A phenylalanine lies among the greasy helical side chains of one face of TerB, a tellurite resistance protein from Cyanobacteriota, with acidic residues nearby. This face is the target of a 74-residue helical minibinder. Every structure and binding change described here is a computational prediction, not an observation.

Target sequence: MGLFSGLSTTRTQQKGVSFSPAEAFAAIALATVAADGYLSDDETEVMIASLNRMELFRSYSGDVMGRLFDKLCGITKRHGSDTLLKNAIASLPHHLHDTAFAVATDLVLADGEVTEEEEDLLQYLYSYLDIPEQKAKMIIDAMIIKNKG

Starting binder: MKELYELLKKLIKLIYKKTGDEDIYFSGMLQLNYYYRNGSKEEFIKFLREVIEFLKEDLGVDVSYYEKLVKELE

Co-folded model of the target and the binder:
């Protein structure tokens, strides 16, 4: 099976898109790094490092990860990143909400510049992930501290 | 391995230039960085072969130079 063979439709698209916990988390990360239409090396590196450390992806081979990336990118092309993100948040187990927000924040900060689209995304995320504003601010401040020397 | 990373990056960009397909580019770049960070040399070369095959079979690009490079790495 080739790298690019999985970019077309699936039968689940008739009802809307549902995700496993791993797919939901990866979808939020992808929506974050693709928010301004560019895929920076720094954001990609942080995304891959973050996914690689998670128990959710521990059993994933490179081929499985490739099919995952192909699927998520295909959904984004077909339905847009708003739809990808909404379905991902709806599918994400509650115990991963704070983690997803922390990772998304780290990705936004990875190249040192925050676009208006990325700010809007973070506001959207903490609202729909049901994260209280005070906690969201604490998470953002922690990521800023981690990334600044 | 950094030279091979840069070669693959150029090939994925070439696919994007010829297809205009942003999802192939994003997925390709994500996979490139995954294999570079986490993959064995064998997995990285396998990915390079897949990219070369796509250029050859799907896009009709002359890949003879790249096929020679891959053979020398095996």
């Amino acid at each position: 099976m080739g790298l690019f063979s999985g970019l077309s439709t699936t039968r689940t698209q008739q009802k809307g898109v549902s995700f496993s916990p791993a797919e939901a988390f990866a979808a939020i990360a992808l929506a974050t790094v693709a928010a301004d239409g560019y895929l920076s090396d720094d954001e990609t590196e942080v995304m891959i490092a973050s996914l690689n450390r998670m128990e959710l992806f521990r059993s994933y081979s490179g081929d499985v990860m490739g099919r995952l990336f192909d699927k998520l990118c295909g959904i984004t092309k077909r339905h847009g990143s708003d739809t990808l993100l909404k379905n991902a948040i709806a599918s994400l187990p509650h115990h991963l909400h704070d983690t997803a927000f922390a990772v998304a924040t780290d990705l936004v900060l990875a190249d040192g510049e925050v676009t208006e689209e990325e700010e809007d995304l973070l506001q959207y995320l903490y609202s729909y992930l049901d994260i209280p504003e005070q906690k969201a601010k604490m998470i953002i401040d922690a990521m800023i501290i981690k990334n600044k020397g | 391995m950094k030279e091979l990373y840069e070669l693959l990056k150029k090939l994925i960009k070439l696919i994007y230039k010829k297809t205009g397909d942003e999802d192939i580019y994003f997925s390709g770049m994500l996979q490139l960085n995954y294999y570079y960070r986490n993959g064995s040399k064998e997995e990285f070369i396998k990915f390079l072969r897949e990219v070369i095959e796509f250029l050859k079979e799907d896009l009709g690009v002359d890949v003879s130079y790249y096929e020679k490079l891959v053979k020398e790495l095996e």

That phenylalanine is the target's F69. The binder's second helix lies across it, reaching from the target's C73 and K77 at one end to its I48 and N52 at the other. Each round makes one change to the binder and compares the result with the parent sequence, the best design so far.

## Round 1: L30F

Q: True or false: the L30F variant would outperform the parent sequence in binding the target.

A: False, it is predicted to underperform. Binder L30, midway along the second helix, rests against the target's M47 and F69. With phenylalanine, the model finds no reliable binding arrangement. The ring is still hydrophobic, but may be too bulky or rigid for this spot.

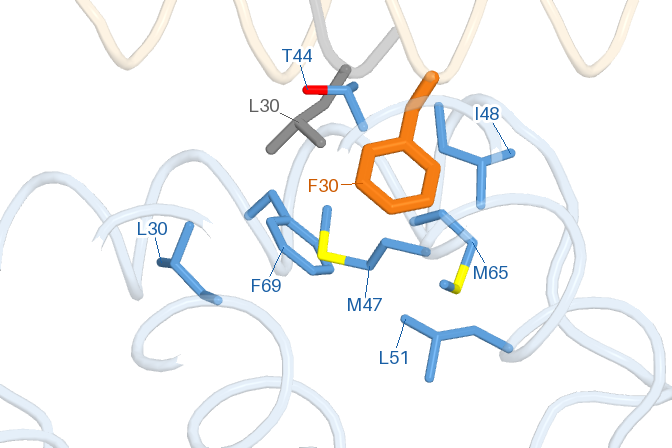
L30F near target M47, I48 and F69, with the old side chain gray, the new one orange and target residues blue. These views use one predicted model apiece and draw its polar contacts as dashes; the description keeps to bonds found in a majority of the models.

## Round 2: L30G

Q: Is the L30G variant better, worse or tied?

A: Worse, by prediction, and the binder's placement is uncertain. Glycine leaves no side chain to meet the target's M47 and F69, and it tends to loosen helices. Either effect could contribute.

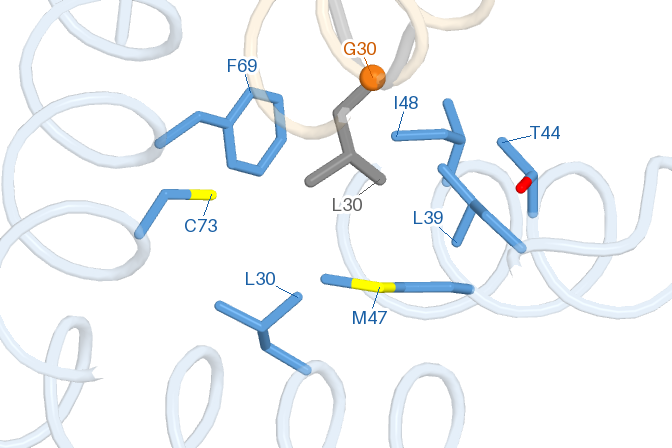
L30G laid onto the parent's pose, near target L39, M47 and F69.

## Round 3: Y5I

Q: Y5I would impair recognition of the target. True?

A: True, recognition is predicted to suffer. Binder Y5, in the first helix, has no consistent contact with the target, yet the isoleucine variant cannot be docked with confidence. The contacts do not explain this.

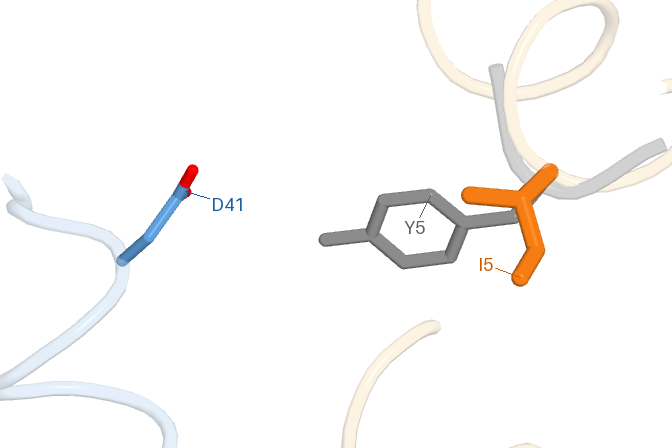
Y5I laid onto the parent's pose, with target D41.

## Round 4: Y5K

Q: What is the verdict on Y5K?

A: Strongly beneficial in the prediction, so K5 joins the parent sequence. Like tyrosine, the lysine makes no lasting target contact. Elsewhere, binder D23 gains contact with target L7 and binder L30 with target L39, while binder K46 loses its salt bridge to target D63. A positive charge may suit the acidic surface around target D41. Since isoleucine fares worse, simply removing the tyrosine seems insufficient.

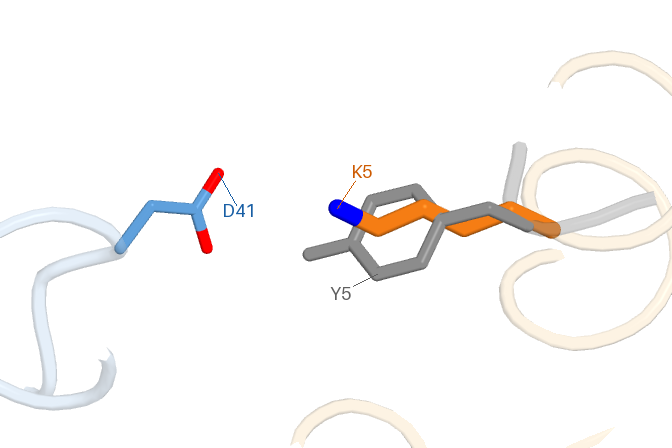
Y5K shown with target D41.

## Round 5: S27W

Q: Does S27W improve complementarity with the target?

A: No, predicted binding worsens greatly. Binder S27, in the second helix, tucks against the target's F69 and C73 and hydrogen-bonds to both the side chain and backbone of its D70. The tryptophan variant has no dependable pose. Such a large ring probably cannot fit here, or reproduce the hydroxyl's bonds.

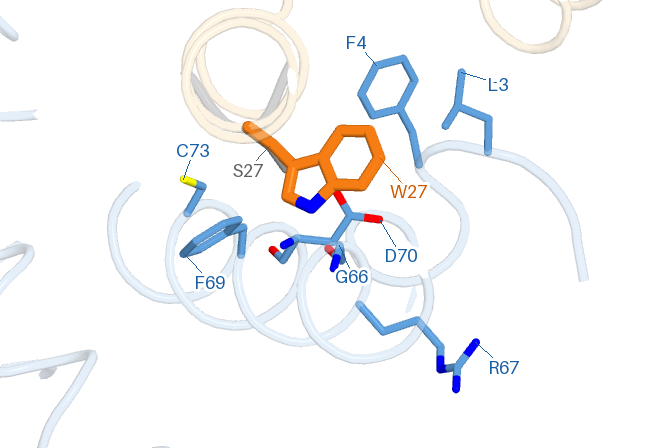
S27W laid onto the parent's pose, near target F69, D70 and C73.

## Round 6: D23K

Q: True or false: the D23K variant would outperform the parent sequence.

A: False, it is expected to underperform by a wide margin. Binder D23, near the start of the second helix, lies against the target's L7, C73 and K77. Lysine leaves the complex poorly defined, plausibly because it brings a long, positive side chain beside the positive K77.

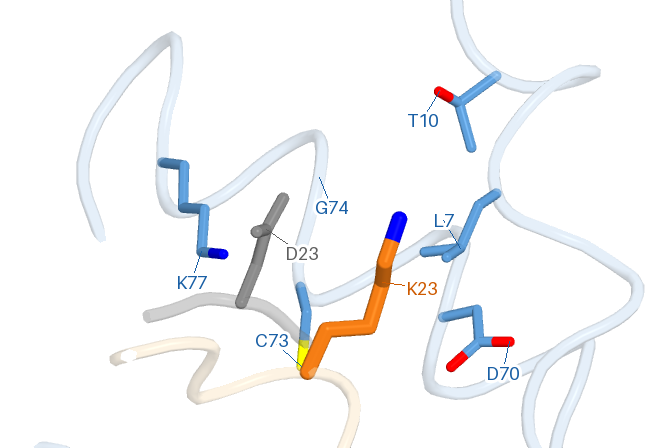
D23K near target L7, C73 and K77.

## Round 7: K46R

Q: Is the K46R variant better, worse or tied?

A: Worse, as modelled. At this position in the binder's third helix, neither lysine nor arginine holds a steady contact with the target. The charge is preserved, yet binder D23 loses touch with target L7, and binder V51 with target L3. Why these distant contacts go is unclear.

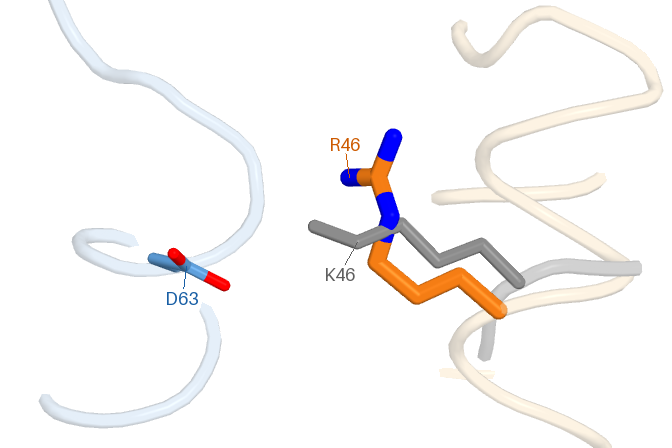
K46R shown with target D63.

## Round 8: N38G

Q: N38G would impair recognition of the target. True?

A: True, the predicted impairment is large. Binder N38, at the end of the second helix, hydrogen-bonds to target N52. Glycine cannot supply that side-chain bond, and the variant settles into no convincing position. The amide may help hold this end of the helix on the target.

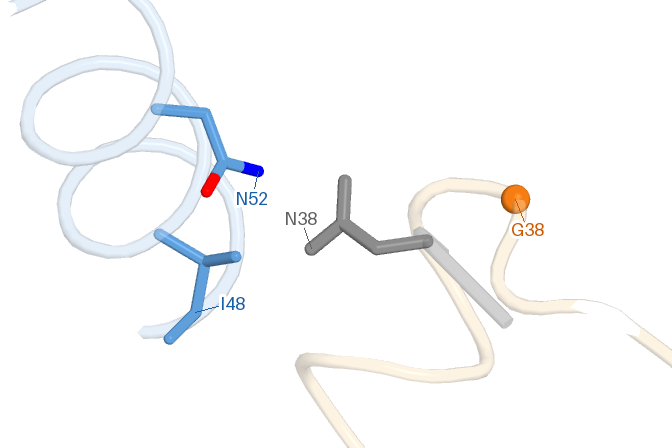
N38G laid onto the parent's pose, near target I48 and N52.

## Round 9: K9R

Q: What is the verdict on K9R?

A: Detrimental, according to the prediction. Binder K9, in the first helix, forms a salt bridge with target D41, and arginine keeps it. However, binder L30 loses contact with target L39. The broader arginine tip may nudge the fit, though the contacts give no firm explanation.

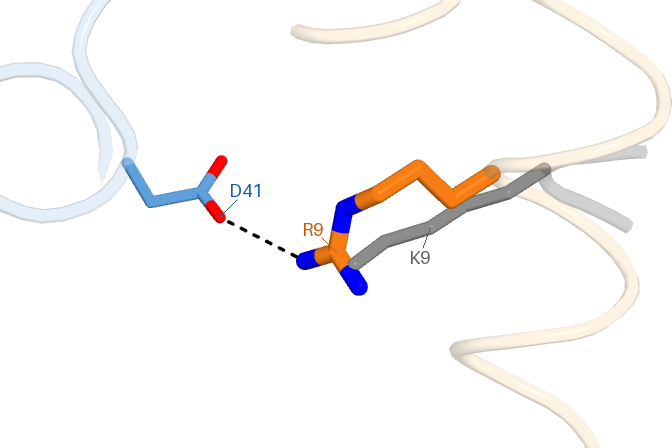
K9R beside target D41.

## Round 10: I24L

Q: Does I24L improve complementarity with the target?

A: No, computed binding is much worse. Binder I24, early in the second helix, nestles against F4 and L7 on the target's N-terminal loop. Leucine has the same size but branches farther from the backbone, and it yields no trustworthy pose. Shape seems to matter here as well as hydrophobicity.

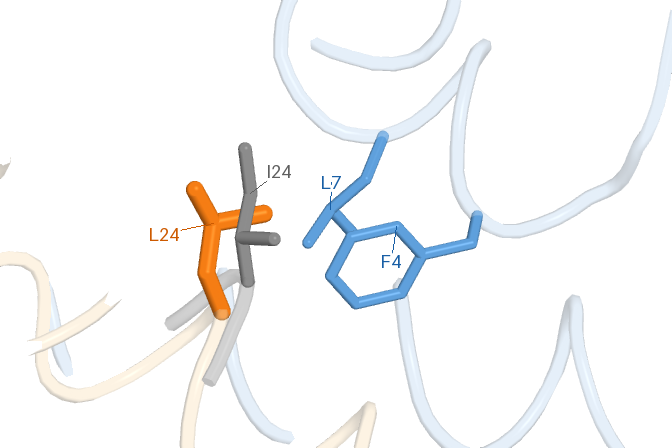
I24L beside target F4 and L7.

## Round 11: D23A

Q: True or false: the D23A variant would outperform the parent sequence.

A: True, it is predicted to outperform it, and A23 is carried forward. Alanine touches the target's L7, C73 and K77, just as aspartate does. The starting design's salt bridge from D23 to target K77 is already absent in the parent, so the charge may offer little. A small, helix-favoring methyl group probably suits this partly greasy spot better than aspartate or lysine.

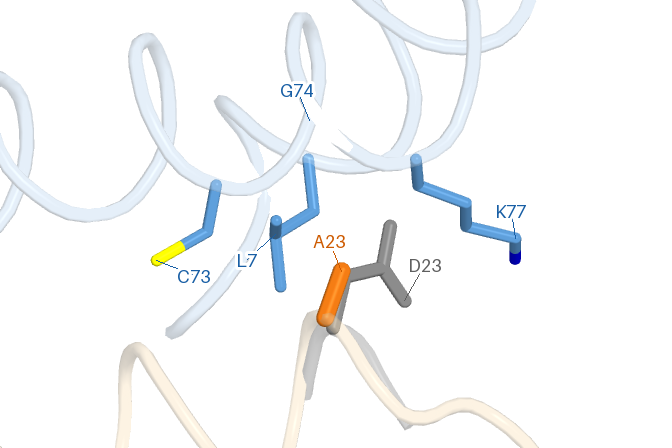
D23A near target L7, C73 and K77.

## Round 12: Y34I

Q: Is the Y34I variant better, worse or tied?

A: Far worse, in the model. Binder Y34, in the second helix, lies against the target's I48, G62 and M65. Isoleucine keeps these neighbors and adds target G66 and F69, while binder Y35 picks up target D63. But binder A23 leaves target C73, and binder S27 loses target F69 and its bond to the backbone of target D70. The shorter, branched side chain may reseat the helix at the expense of its other end.

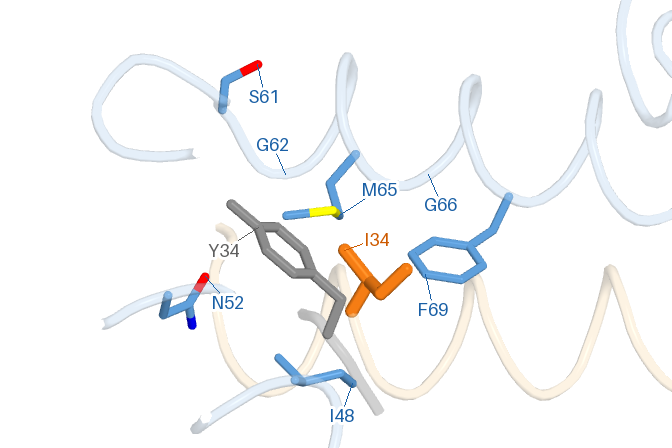
Y34I among target I48, G62, M65, G66 and F69.

## Round 13: Y35K

Q: Y35K would impair recognition of the target. True?

A: True, predicted recognition is severely impaired. Binder Y35, in the second helix, covers target G62 and hydrogen-bonds to its backbone. Lysine only grazes target D63, and the binder moves. Its K9 trades target D41 for E45, its K13 takes up D41, its Y16 meets target L39, and its A23 leaves target L7 and K77. A flat ring probably suits the exposed backbone at a glycine better than a flexible chain does.

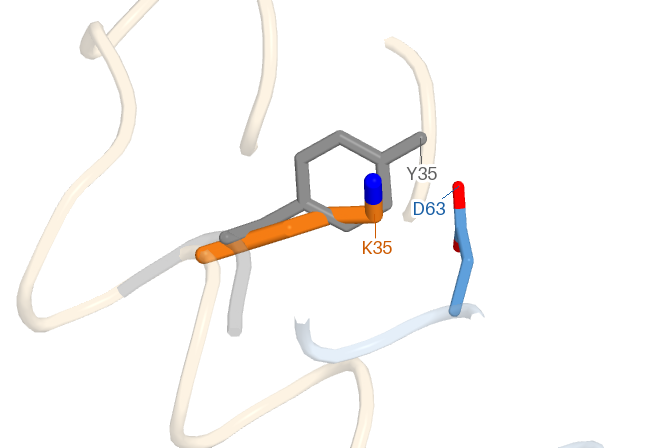
Y35K near target D63, with the old binder laid onto the new pose.

## Round 14: L30A

Q: What is the verdict on L30A?

A: Highly detrimental, as computed. Binder L30 spans the target's L39, M47 and F69, whereas alanine meets the target's M65 and F69 in a shifted pose. Binder K5 and K9 pair with target E45, but the salt bridges from binder K9 to target D41 and binder D21 to target K77 break. With phenylalanine and glycine also losing, leucine's intermediate size appears to fit best.

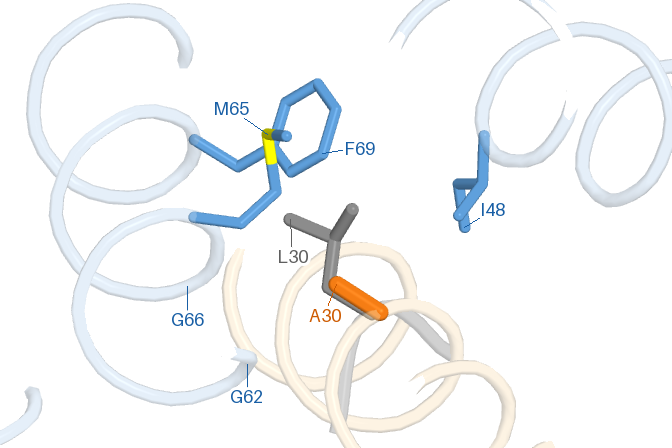
L30A near target M65 and F69, with the old binder laid onto the new pose.

## Round 15: G28F

Q: Does G28F improve complementarity with the target?

A: No, modelled binding falls sharply. Binder G28, in the second helix, just brushes target F4, and phenylalanine finds no stable target partner. Binder A23, I24 and F47 lose target L7, F4 and L3, respectively, despite new salt bridges from binder K5 and K46 to target E45 and D63. The ring may crowd the space where the target's N-terminal loop settles.

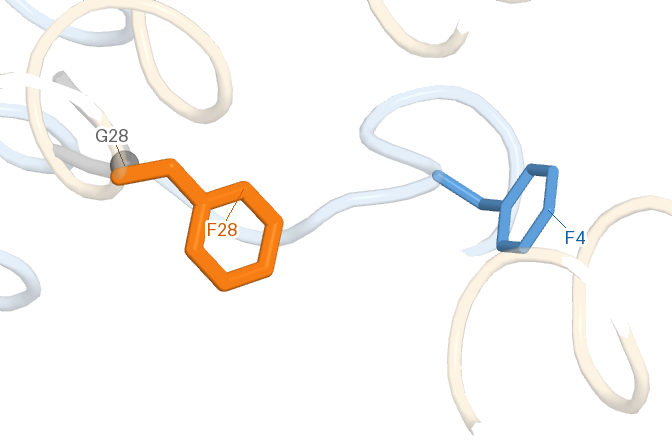
G28F shown with target F4.

## Round 16: Q31A

Q: True or false: the Q31A variant would outperform the parent sequence.

A: False, it is predicted to underperform badly. Binder Q31, in the second helix, rests on target G66 and hydrogen-bonds to target D70. Alanine does neither and only skims target F69. Binder V51 also loses target L3, while binder K5 gains a salt bridge to target E45. Glutamine's reach and polar tip both seem useful.

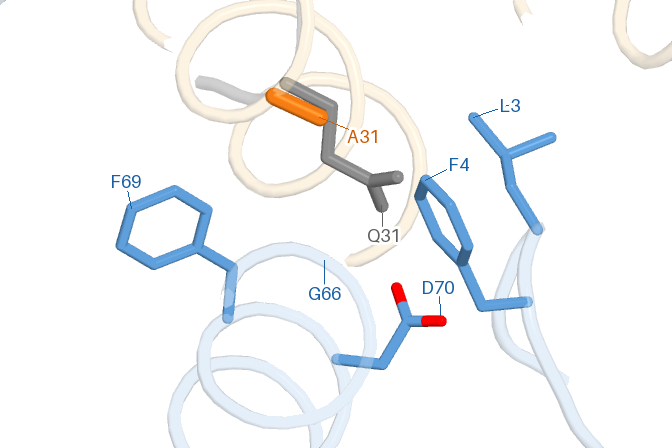
Q31A near target G66, F69 and D70.

## Round 17: R37Q

Q: Is the R37Q variant better, worse or tied?

A: Better, by prediction, so Q37 is kept. Binder R37, late in the second helix, leans on the target's I48 and A49, without the salt bridge to target E45 that it has in the starting design. Glutamine retains that packing and adds hydrogen bonds to target N52 and the backbone of target E45 and A49. Binder F26, L30 and N33 also gain target C73, T44 and E45, respectively. The shorter amide, able to donate and accept hydrogen bonds, likely matches this surface more closely.

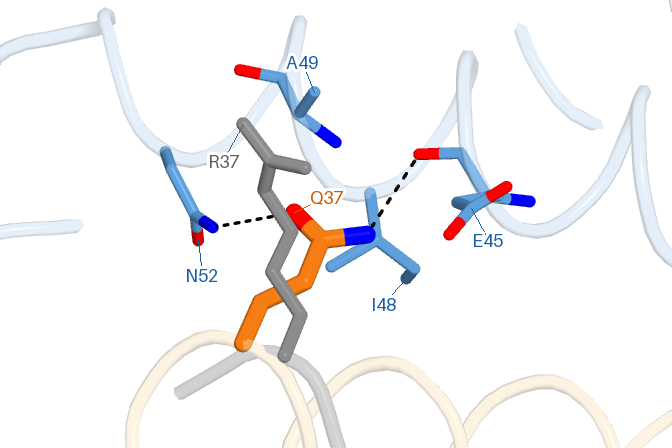
R37Q among target E45, I48, A49 and N52.

## What the target wants

The best design overall carries Y5K, D23A and R37Q. It is predicted to bind far better than the starting design, with a confidently modelled interface in which binder K5 now joins K9 in pairing with target D41.

Final binder: MKELKELLKKLIKLIYKKTGDEAIYFSGMLQLNYYYQNGSKEEFIKFLREVIEFLKEDLGVDVSYYEKLVKELE

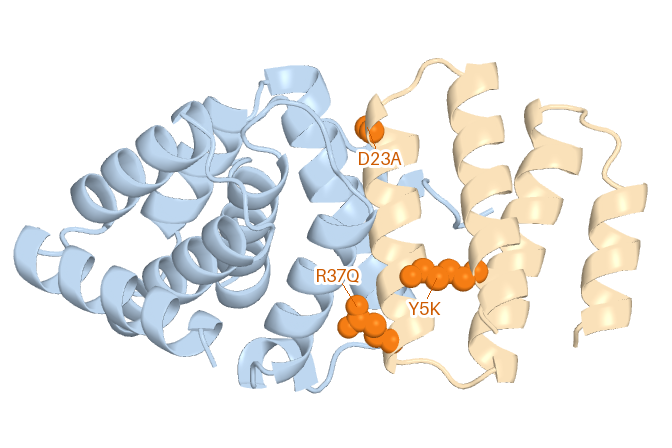
The final complex, with the target pale blue, the binder pale orange and the side chains that differ from the start as orange spheres.

The predictions favor an interface carried by the binder's second helix, with closely fitted hydrophobic side chains: I24 against the target's F4 and L7, L30 against its M47 and F69, Y34 against its I48 and M65, and Y35 over its G62. They favor small residues at binder positions 23, 27 and 28.

Among polar contacts, they favor binder S27 and Q31 bonding to target D70, binder Q37 and N38 bonding to target N52, and lysines at binder positions 5 and 9 facing target D41.

They disfavor large rings at binder positions 27, 28 and 30, trimming the side chains at 30, 31 and 38, and lysine beside target K77. Even conservative changes such as I24L, K9R and K46R lose, and new salt bridges do not appear to make up for disturbed packing along the second helix.